The target is a phage integrase family protein from Clostridioides.

Target sequence: MRVEPIENKKDIEKLKRYFKNKGKIRDLTLITLGLNIGFRIEDILKLKVKDVYKKREINIKESKTGKRIRKPINDSLKEILDIYCKDKPTNEYLFKSQKGENEAISTTQAYRIIKKASKACRIKLNIGTHSMRKTHGLHIFKDKGIEVAQRALNHANQIDTLTYIGVVQKQADDAIMKLNL

Starting binder: SEEMREIEREIRAHERKMKALIKAILANIKIIENGKGKSKAELRAVVRTIRALLKQLSWTQFMYMFALDDR

In silico complex, binder last:
Amino acid sequence: MRVEPIENKKDIEKLKRYFKNKGKIRDLTLITLGLNIGFRIEDILKLKVKDVYKKREINIKESKTGKRIRKPINDSLKEILDIYCKDKPTNEYLFKSQKGENEAISTTQAYRIIKKASKACRIKLNIGTHSMRKTHGLHIFKDKGIEVAQRALNHANQIDTLTYIGVVQKQADDAIMKLNL
Amino acid sequence: SEEMREIEREIRAHERKMKALIKAILANIKIIENGKGKSKAELRAVVRTIRALLKQLSWTQFMYMFALDDR
């Protein structure tokens, strides 16, 4: 069963509060970054402190597509990164595992972290790591529309059927405007 | 894999739905363009239908985008 985006911002707040109340600053940073940046979990887990700390943006090459993407670090993400990254070595993985010397947590561990929090918060959705990216895209879609959401997720328009959607939307708008109702 | 086949079926379902919505929107636009003699109330109802279909189209396009992202 495929994971779902979190439409209700109160559920996002519950997840953040859960991690904050348990003193789990790494996990709080993980979900905050995931929601505000919207990278795939494999790319999130490759980040190092130097890639984000005291930066205006995060710039990566996506593992799945090979394409580059840049994302600005907004104020809410900067705030937690300033706290979380303080005094950490620059070459340390941002989401370092407690095991080994300098290894990121696994995608399986990230999934378990999010799943445990979702269950504790009684969120009725099927939530996993990809839910952060889907949530990022959903809220941009609702605020700014599909074109901005496509850009935020670094999607190329590859589908011929999609080329007509913009034309049809404009045709409808023009026809409605002509009515002057 | 079975998961990949499910994703492909979802992609195709979204494509069919978008095509049907586009067809319905174009039909309702034609009603406005050919609708001399319709009351303002009738034309407002057609406008509401077009706006509802556009909202569905936009949502379906968004879901299609994530199905492609999952593939």
């Amino acid at each position: 069963m495929r994971v779902e985006p979190i439409e209700n911002k109160k559920d996002i707040e519950k997840l953040k509060r859960y991690f904050k109340n348990k003193g789990k600053i790494r996990d709080l940073t993980l979900i905050t970054l995931g929601l505000n940046i919207g990278f795939r979990i494999e790319d999130i887990l490759k980040l190092k402190v130097k890639d984000v700390y005291k930066k205006r943006e995060i710039n990566i090459k996506e593992s799945k597509t090979g394409k580059r993407i840049r994302k600005p670090i907004n104020d809410s993400l900067k705030e937690i990164l300033d706290i979380y990254c303080k005094d950490k070595p620059t070459n340390e993985y941002l989401f370092k595992s407690q095991k080994g010397e300098n290894e990121a947590i696994s995608t399986t561990q990230a999934y378990r972290i999010i799943k445990k929090a979702s269950k504790a918060c009684r969120i009725k959705l099927n939530i996993g790591t990809h839910s952060m990216r889907k949530t990022h895209g959903l809220h941009i879609f609702k605020d700014k529309g599909i074109e901005v959401a496509q850009r935020a997720l670094n999607h190329a328009n590859q589908i011929d059927t999609l080329t007509y959607i913009g034309v049809v939307q404009k045709q409808a708008d023009d026809a409605i405007m002509k009515l002057n109702l | 894999s079975e998961e990949m086949r499910e994703i492909e079926r979802e992609i195709r379902a979204h494509e069919r739905k978008m095509k049907a919505l586009i067809k319905a929107i174009l039909a309702n636009i034609k009603i406005i363009e050919n609708g001399k003699g319709k009351s303002k109330a009738e034309l407002r109802a057609v406008v509401r239908t077009i706006r509802a279909l556009l909202k569905q189209l936009s949502w379906t396009q968004f879901m299609y985008m994530f199905a492609l992202d999952d593939r």

Nothing here has been tested in the lab: the structures and the effects of the edits are all model predictions.

The first mutant changes M to L at position 65, in the binder's second helix. Its predicted interaction keeps about the strength of the starting design, which stays as the template. Methionine lies against target I146, A149, Q150, L153 and H155, and leucine reaches all of these except A149, so one hydrophobic side chain seems able to stand in for the other.

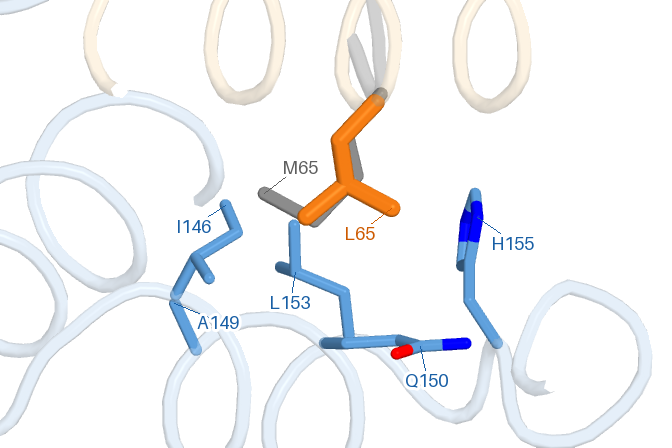
M to L at position 65, with the old side chain gray, the new one orange, and target I146, A149, Q150, L153 and H155 blue. Here and below, any dashes link polar atoms that lie close in one sampled model; the text follows the consensus of the predictions, so the two can differ.

Computed for Q to A at position 61, a helical turn earlier: tighter binding to the target. Glutamine rests on target I146, L162 and I165, while alanine only grazes I146 and I165. A plausible reading is that a polar amide fits poorly among these nonpolar residues, and removing it is worth the lost contact. A61 goes into the template.

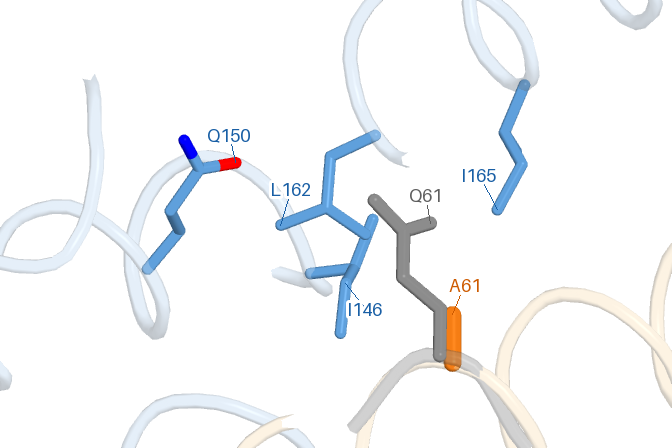
Q to A at position 61, beside target I146, Q150, L162 and I165.

D to T at position 69 yields a binder expected to grip the target far less firmly than the template. Near the end of the second helix, aspartate forms salt bridges with target R40 and R133, hydrogen bonds with H130 and H155, and a backbone hydrogen bond with K64. Threonine merely leans on H130, probably because a short neutral side chain cannot satisfy this basic site.

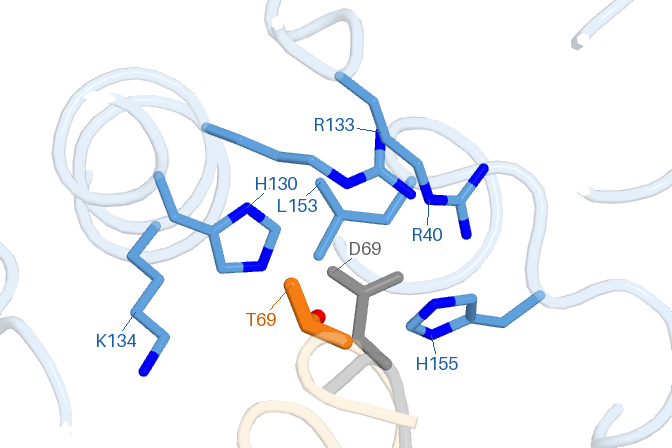
D to T at position 69, among target R40, H130, R133 and H155.

The next mutant pairs I to Y at position 32 with F to D at position 66. Its modelled interaction loses a great deal of strength against the template. I32, in the first helix, normally meets target A175, I176 and L179, and F66 meets target K134 and L153. The mutant cannot be placed reliably on the target, so there are no new contacts to read. Either added bulk at 32 or a charge in place of the ring at 66 could be responsible.

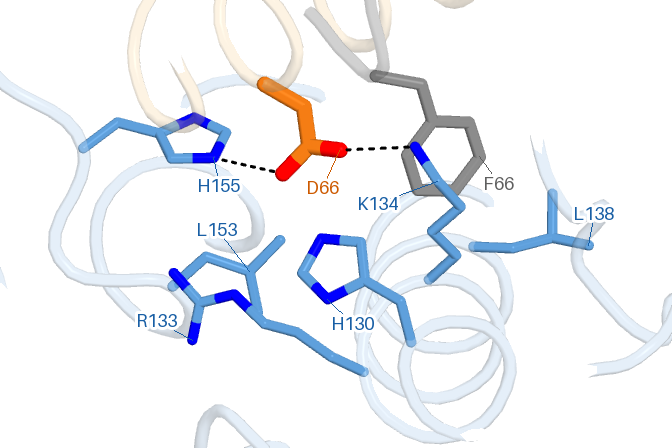
F to D at position 66, near target K134, L138 and L153.

For D to L at position 69, the computed result is weaker binding. Leucine still touches target H155, but the salt bridges and hydrogen bonds are gone, and a new contact between binder F66 and target P5 does not compensate. Leucine branches much as aspartate does, which suggests that this site needs the carboxylate as well as the shape.

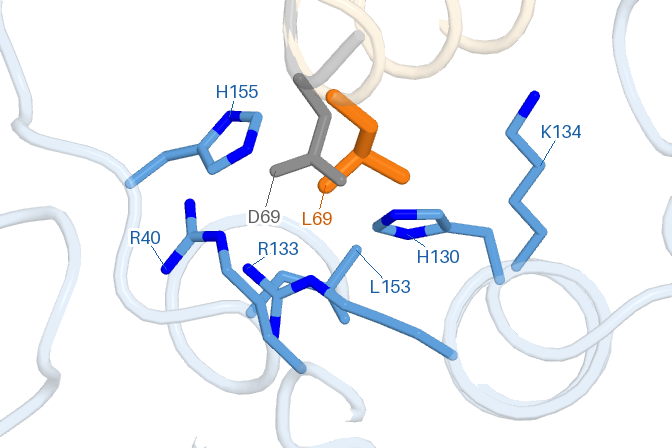
D to L at position 69, with target R40, H130, R133 and H155.

L to F at position 54, midway along the second helix, gives a binder predicted to hold on about as firmly as the template. Leucine contacts target Q169. The ring extends that to V168 and A172, and binder L26 also meets target V168. The extra contact brings no evident benefit, and the template keeps L54.

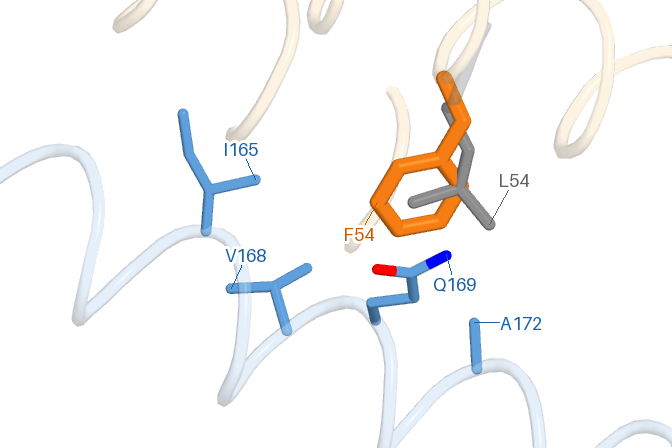
L to F at position 54, facing target I165, V168, Q169 and A172.

With R to N at position 71, the binder's last residue, the predicted interaction stays about as strong as the template's. Arginine only brushes target K64 and asparagine finds no lasting partner, so little appears to be at stake in this side chain. The edit is not kept.

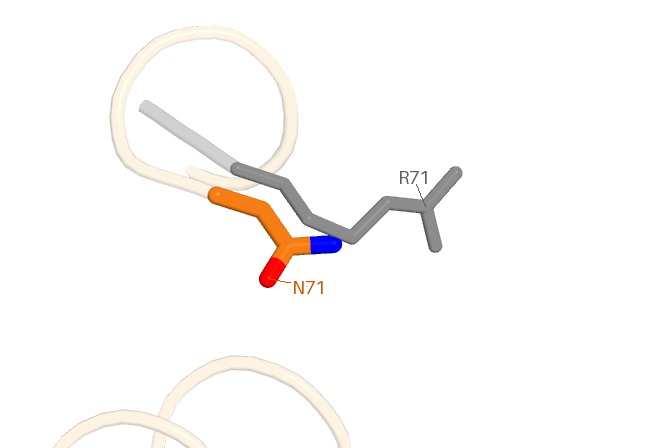
R to N at position 71, with no target residue near enough to draw.

Computed for A to W at position 61: weaker binding to the target. Alanine hardly reaches the surface, whereas tryptophan presses on target I146, Q158, T161 and I165, and binder F62 and M65 both lose touch with target I146. The indole may be crowding its neighbours off the target. Since alanine also beats glutamine, this position seems to prefer a small residue.

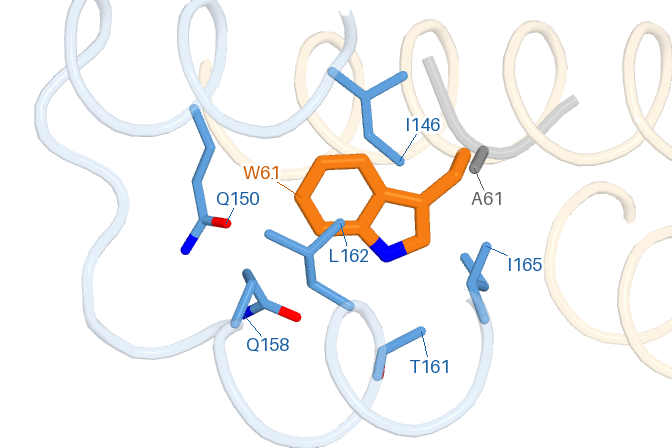
A to W at position 61, against target I146, Q158, T161 and I165.

E to Q at position 33, in the first helix, yields a binder modelled to grip about as firmly as the template. Both side chains just skim target A175, so the charge probably matters little here. Binder F62 slips off target I146 without a clear cost, and the template is unchanged.

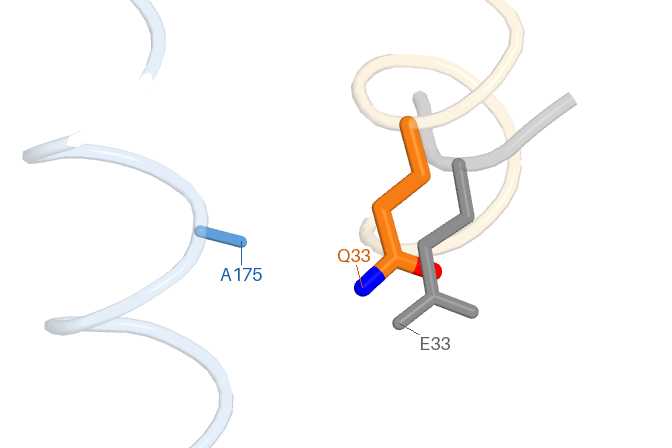
E to Q at position 33, next to target A175.

The mutant with D to Y at position 69 makes an interaction predicted to be much weaker than the template's. Tyrosine hydrogen bonds to target R40 and lies against R40 and H155, but it cannot replace the salt bridges. Elsewhere, binder L54 and S58 gain contacts, while K40, W59 and F62 lose theirs with target L181, F141 and I146, respectively. Lost negative charge is the likely common cause for threonine, leucine and tyrosine, though the contacts do not explain why leucine suffers least.

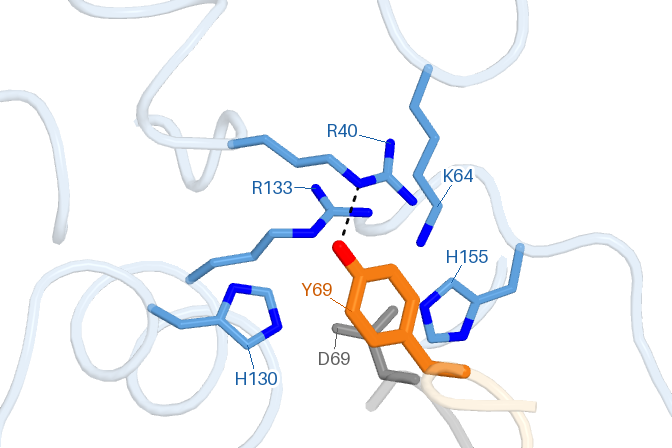
D to Y at position 69, surrounded by target R40, K64, H130, R133 and H155.

For W to M at position 59 together with A to E at position 67, both in the second helix, the calculation gives weaker binding. Tryptophan covers target L138 and F141, while methionine has no stable contact. Glutamate forms a salt bridge with target R2, which alanine scarcely reaches, but binder D70 stops resting against that arginine. Losing the aromatic ring may outweigh the new ion pair, although the two edits cannot be separated. Neither is kept.

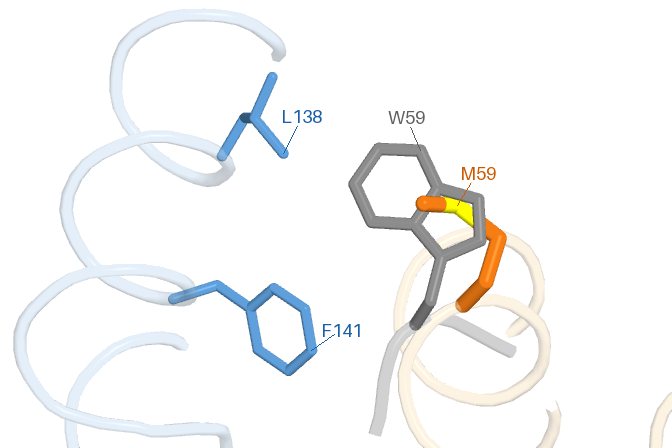
W to M at position 59, beside target L138 and F141.

Combining L to Q at position 54 with M to L at position 65 yields a binder predicted to grip more firmly than the template. Where L54 simply touches target Q169, glutamine hydrogen bonds to that residue's side chain and backbone and to D173, and also contacts A172. L65 adds target L153 and H155 to the I146, A149 and Q150 that methionine covers in this template. Binder R51 gains a salt bridge with target D173, and binder I29 and I50 reach target A175 and I176, respectively.

Since L65 alone made little difference earlier, the polar network around Q54 is an appealing explanation, but Q54 has not been tried alone. Both edits enter the template.

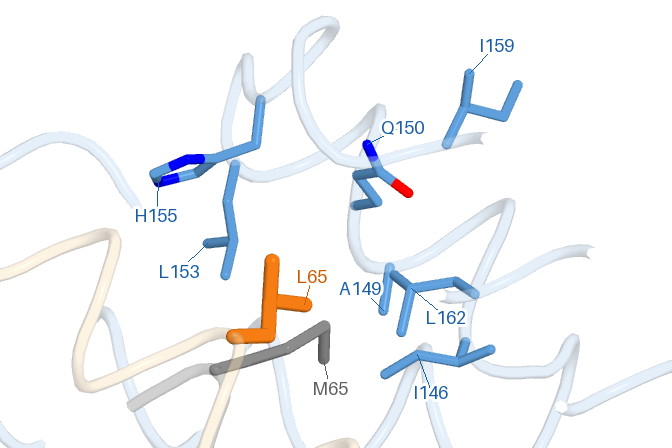
M to L at position 65, among target I146, A149, Q150, L153, H155 and L162.

With I to M at position 25, in the first helix, the modelled interaction roughly matches the template's in strength. Methionine keeps the contact with target V168 and adds Q169. Binder M18, Y64 and L68 gain contacts while I29, K40 and S58 lose some, perhaps an even trade. I25 stays.

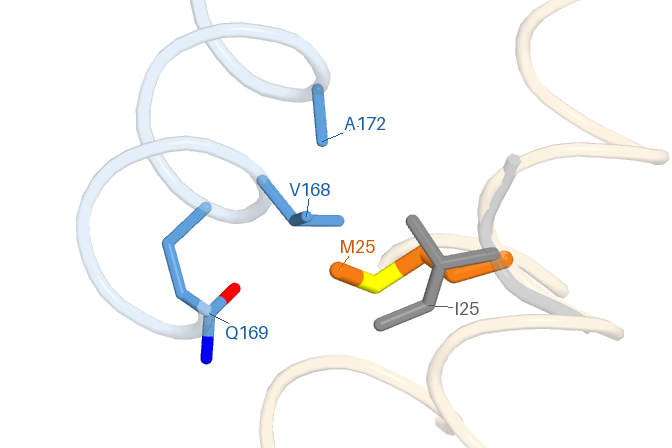
I to M at position 25, near target V168, Q169 and A172.

Computed for Q to L at position 54 plus W to Y at position 59: weaker binding than the template. Leucine touches target Q169 but gives up the hydrogen bonds, and the salt bridge from binder R51 to target D173 goes too. Tryptophan sits on target L138 in this template, whereas tyrosine only grazes F141. This fits a useful role for Q54, but either edit could contribute.

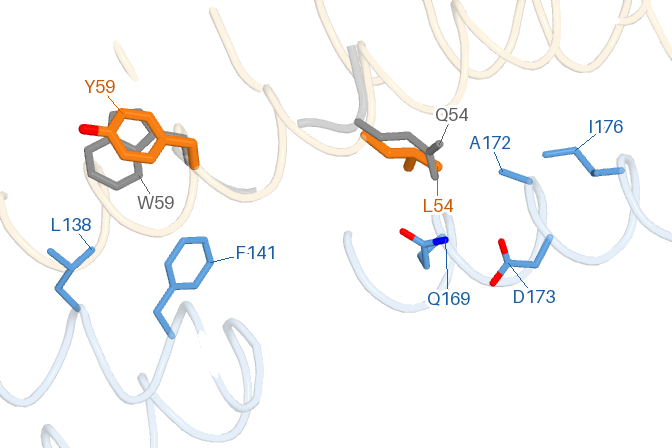
Q to L at position 54 and W to Y at position 59, with target L138, F141, Q169 and D173.

F to L at position 62, in the second helix, gives a binder expected to hold the target more firmly than the template. Leucine retains the ring's contacts with target L138, F141 and I146 and drops G137. Binder A61 now settles against target I146, and binder F66 against target L138, so the smaller hydrophobic residue may let its neighbours seat more closely. L62 is carried forward.

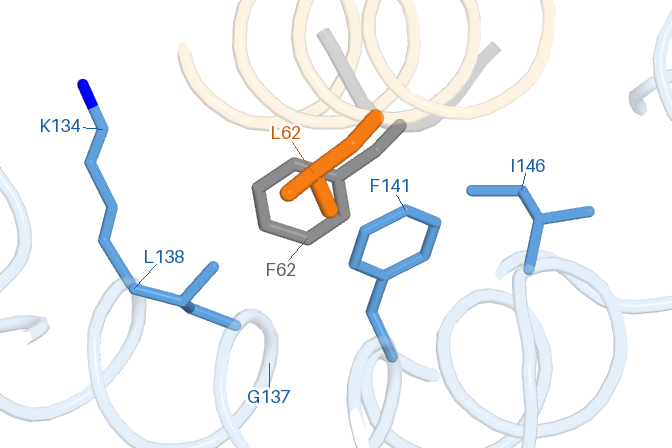
F to L at position 62, against target G137, L138, F141 and I146.

Another mutant joins Q to N at position 54 with W to Y at position 59. Its predicted interaction falls far short of the template's. Asparagine keeps contact and a backbone hydrogen bond with target Q169 but loses the other hydrogen bonds, plausibly because it is one methylene shorter. Tyrosine retains target F141 but not L138. The bridge from binder R51 to target D173 and the hydrogen bond from binder D70 to target H130 also disappear. The loss cannot be assigned to one edit, and neither is kept.

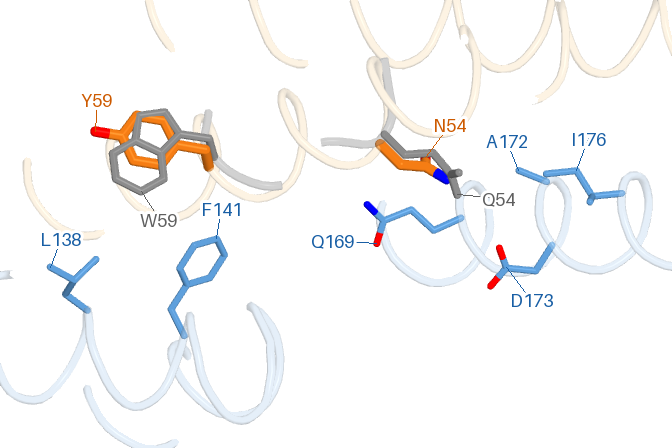
Q to N at position 54 and W to Y at position 59, with target L138, F141, Q169 and D173.

The best design overall carries Q54, A61, L62 and L65, and is predicted to bind far better than the start: SEEMREIEREIRAHERKMKALIKAILANIKIIENGKGKSKAELRAVVRTIRALQKQLSWTALMYLFALDDR

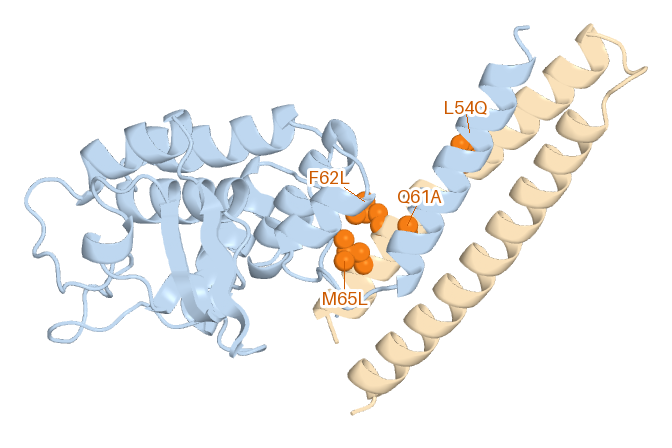
The final complex, with the target pale blue, the binder pale orange, and side chains that differ from the start as orange spheres.

The predictions favor a binder with aspartate at position 69, where it can pair with target R40 and R133 and hydrogen bond to H130 and H155. Binder E10 and D70 add acidic contacts with target R2, though neither is varied here. Along the second helix, the favored pattern is a small residue at 61, leucine over phenylalanine at 62, and leucine or methionine at 65, facing the largely nonpolar surface around target L138, F141, I146 and L153.

On the less direct evidence of paired edits, the predictions also favor glutamine at 54 to reach target Q169 and D173, tryptophan at 59, and the hydrophobic I32 and F66. Binder positions 25, 33 and 71 tolerate the substitutions tried. The edits to avoid are a neutral residue at 69, a bulky one at 61 and, more tentatively, a shorter amide at 54 or replacement of the aromatic residues at 59 and 66.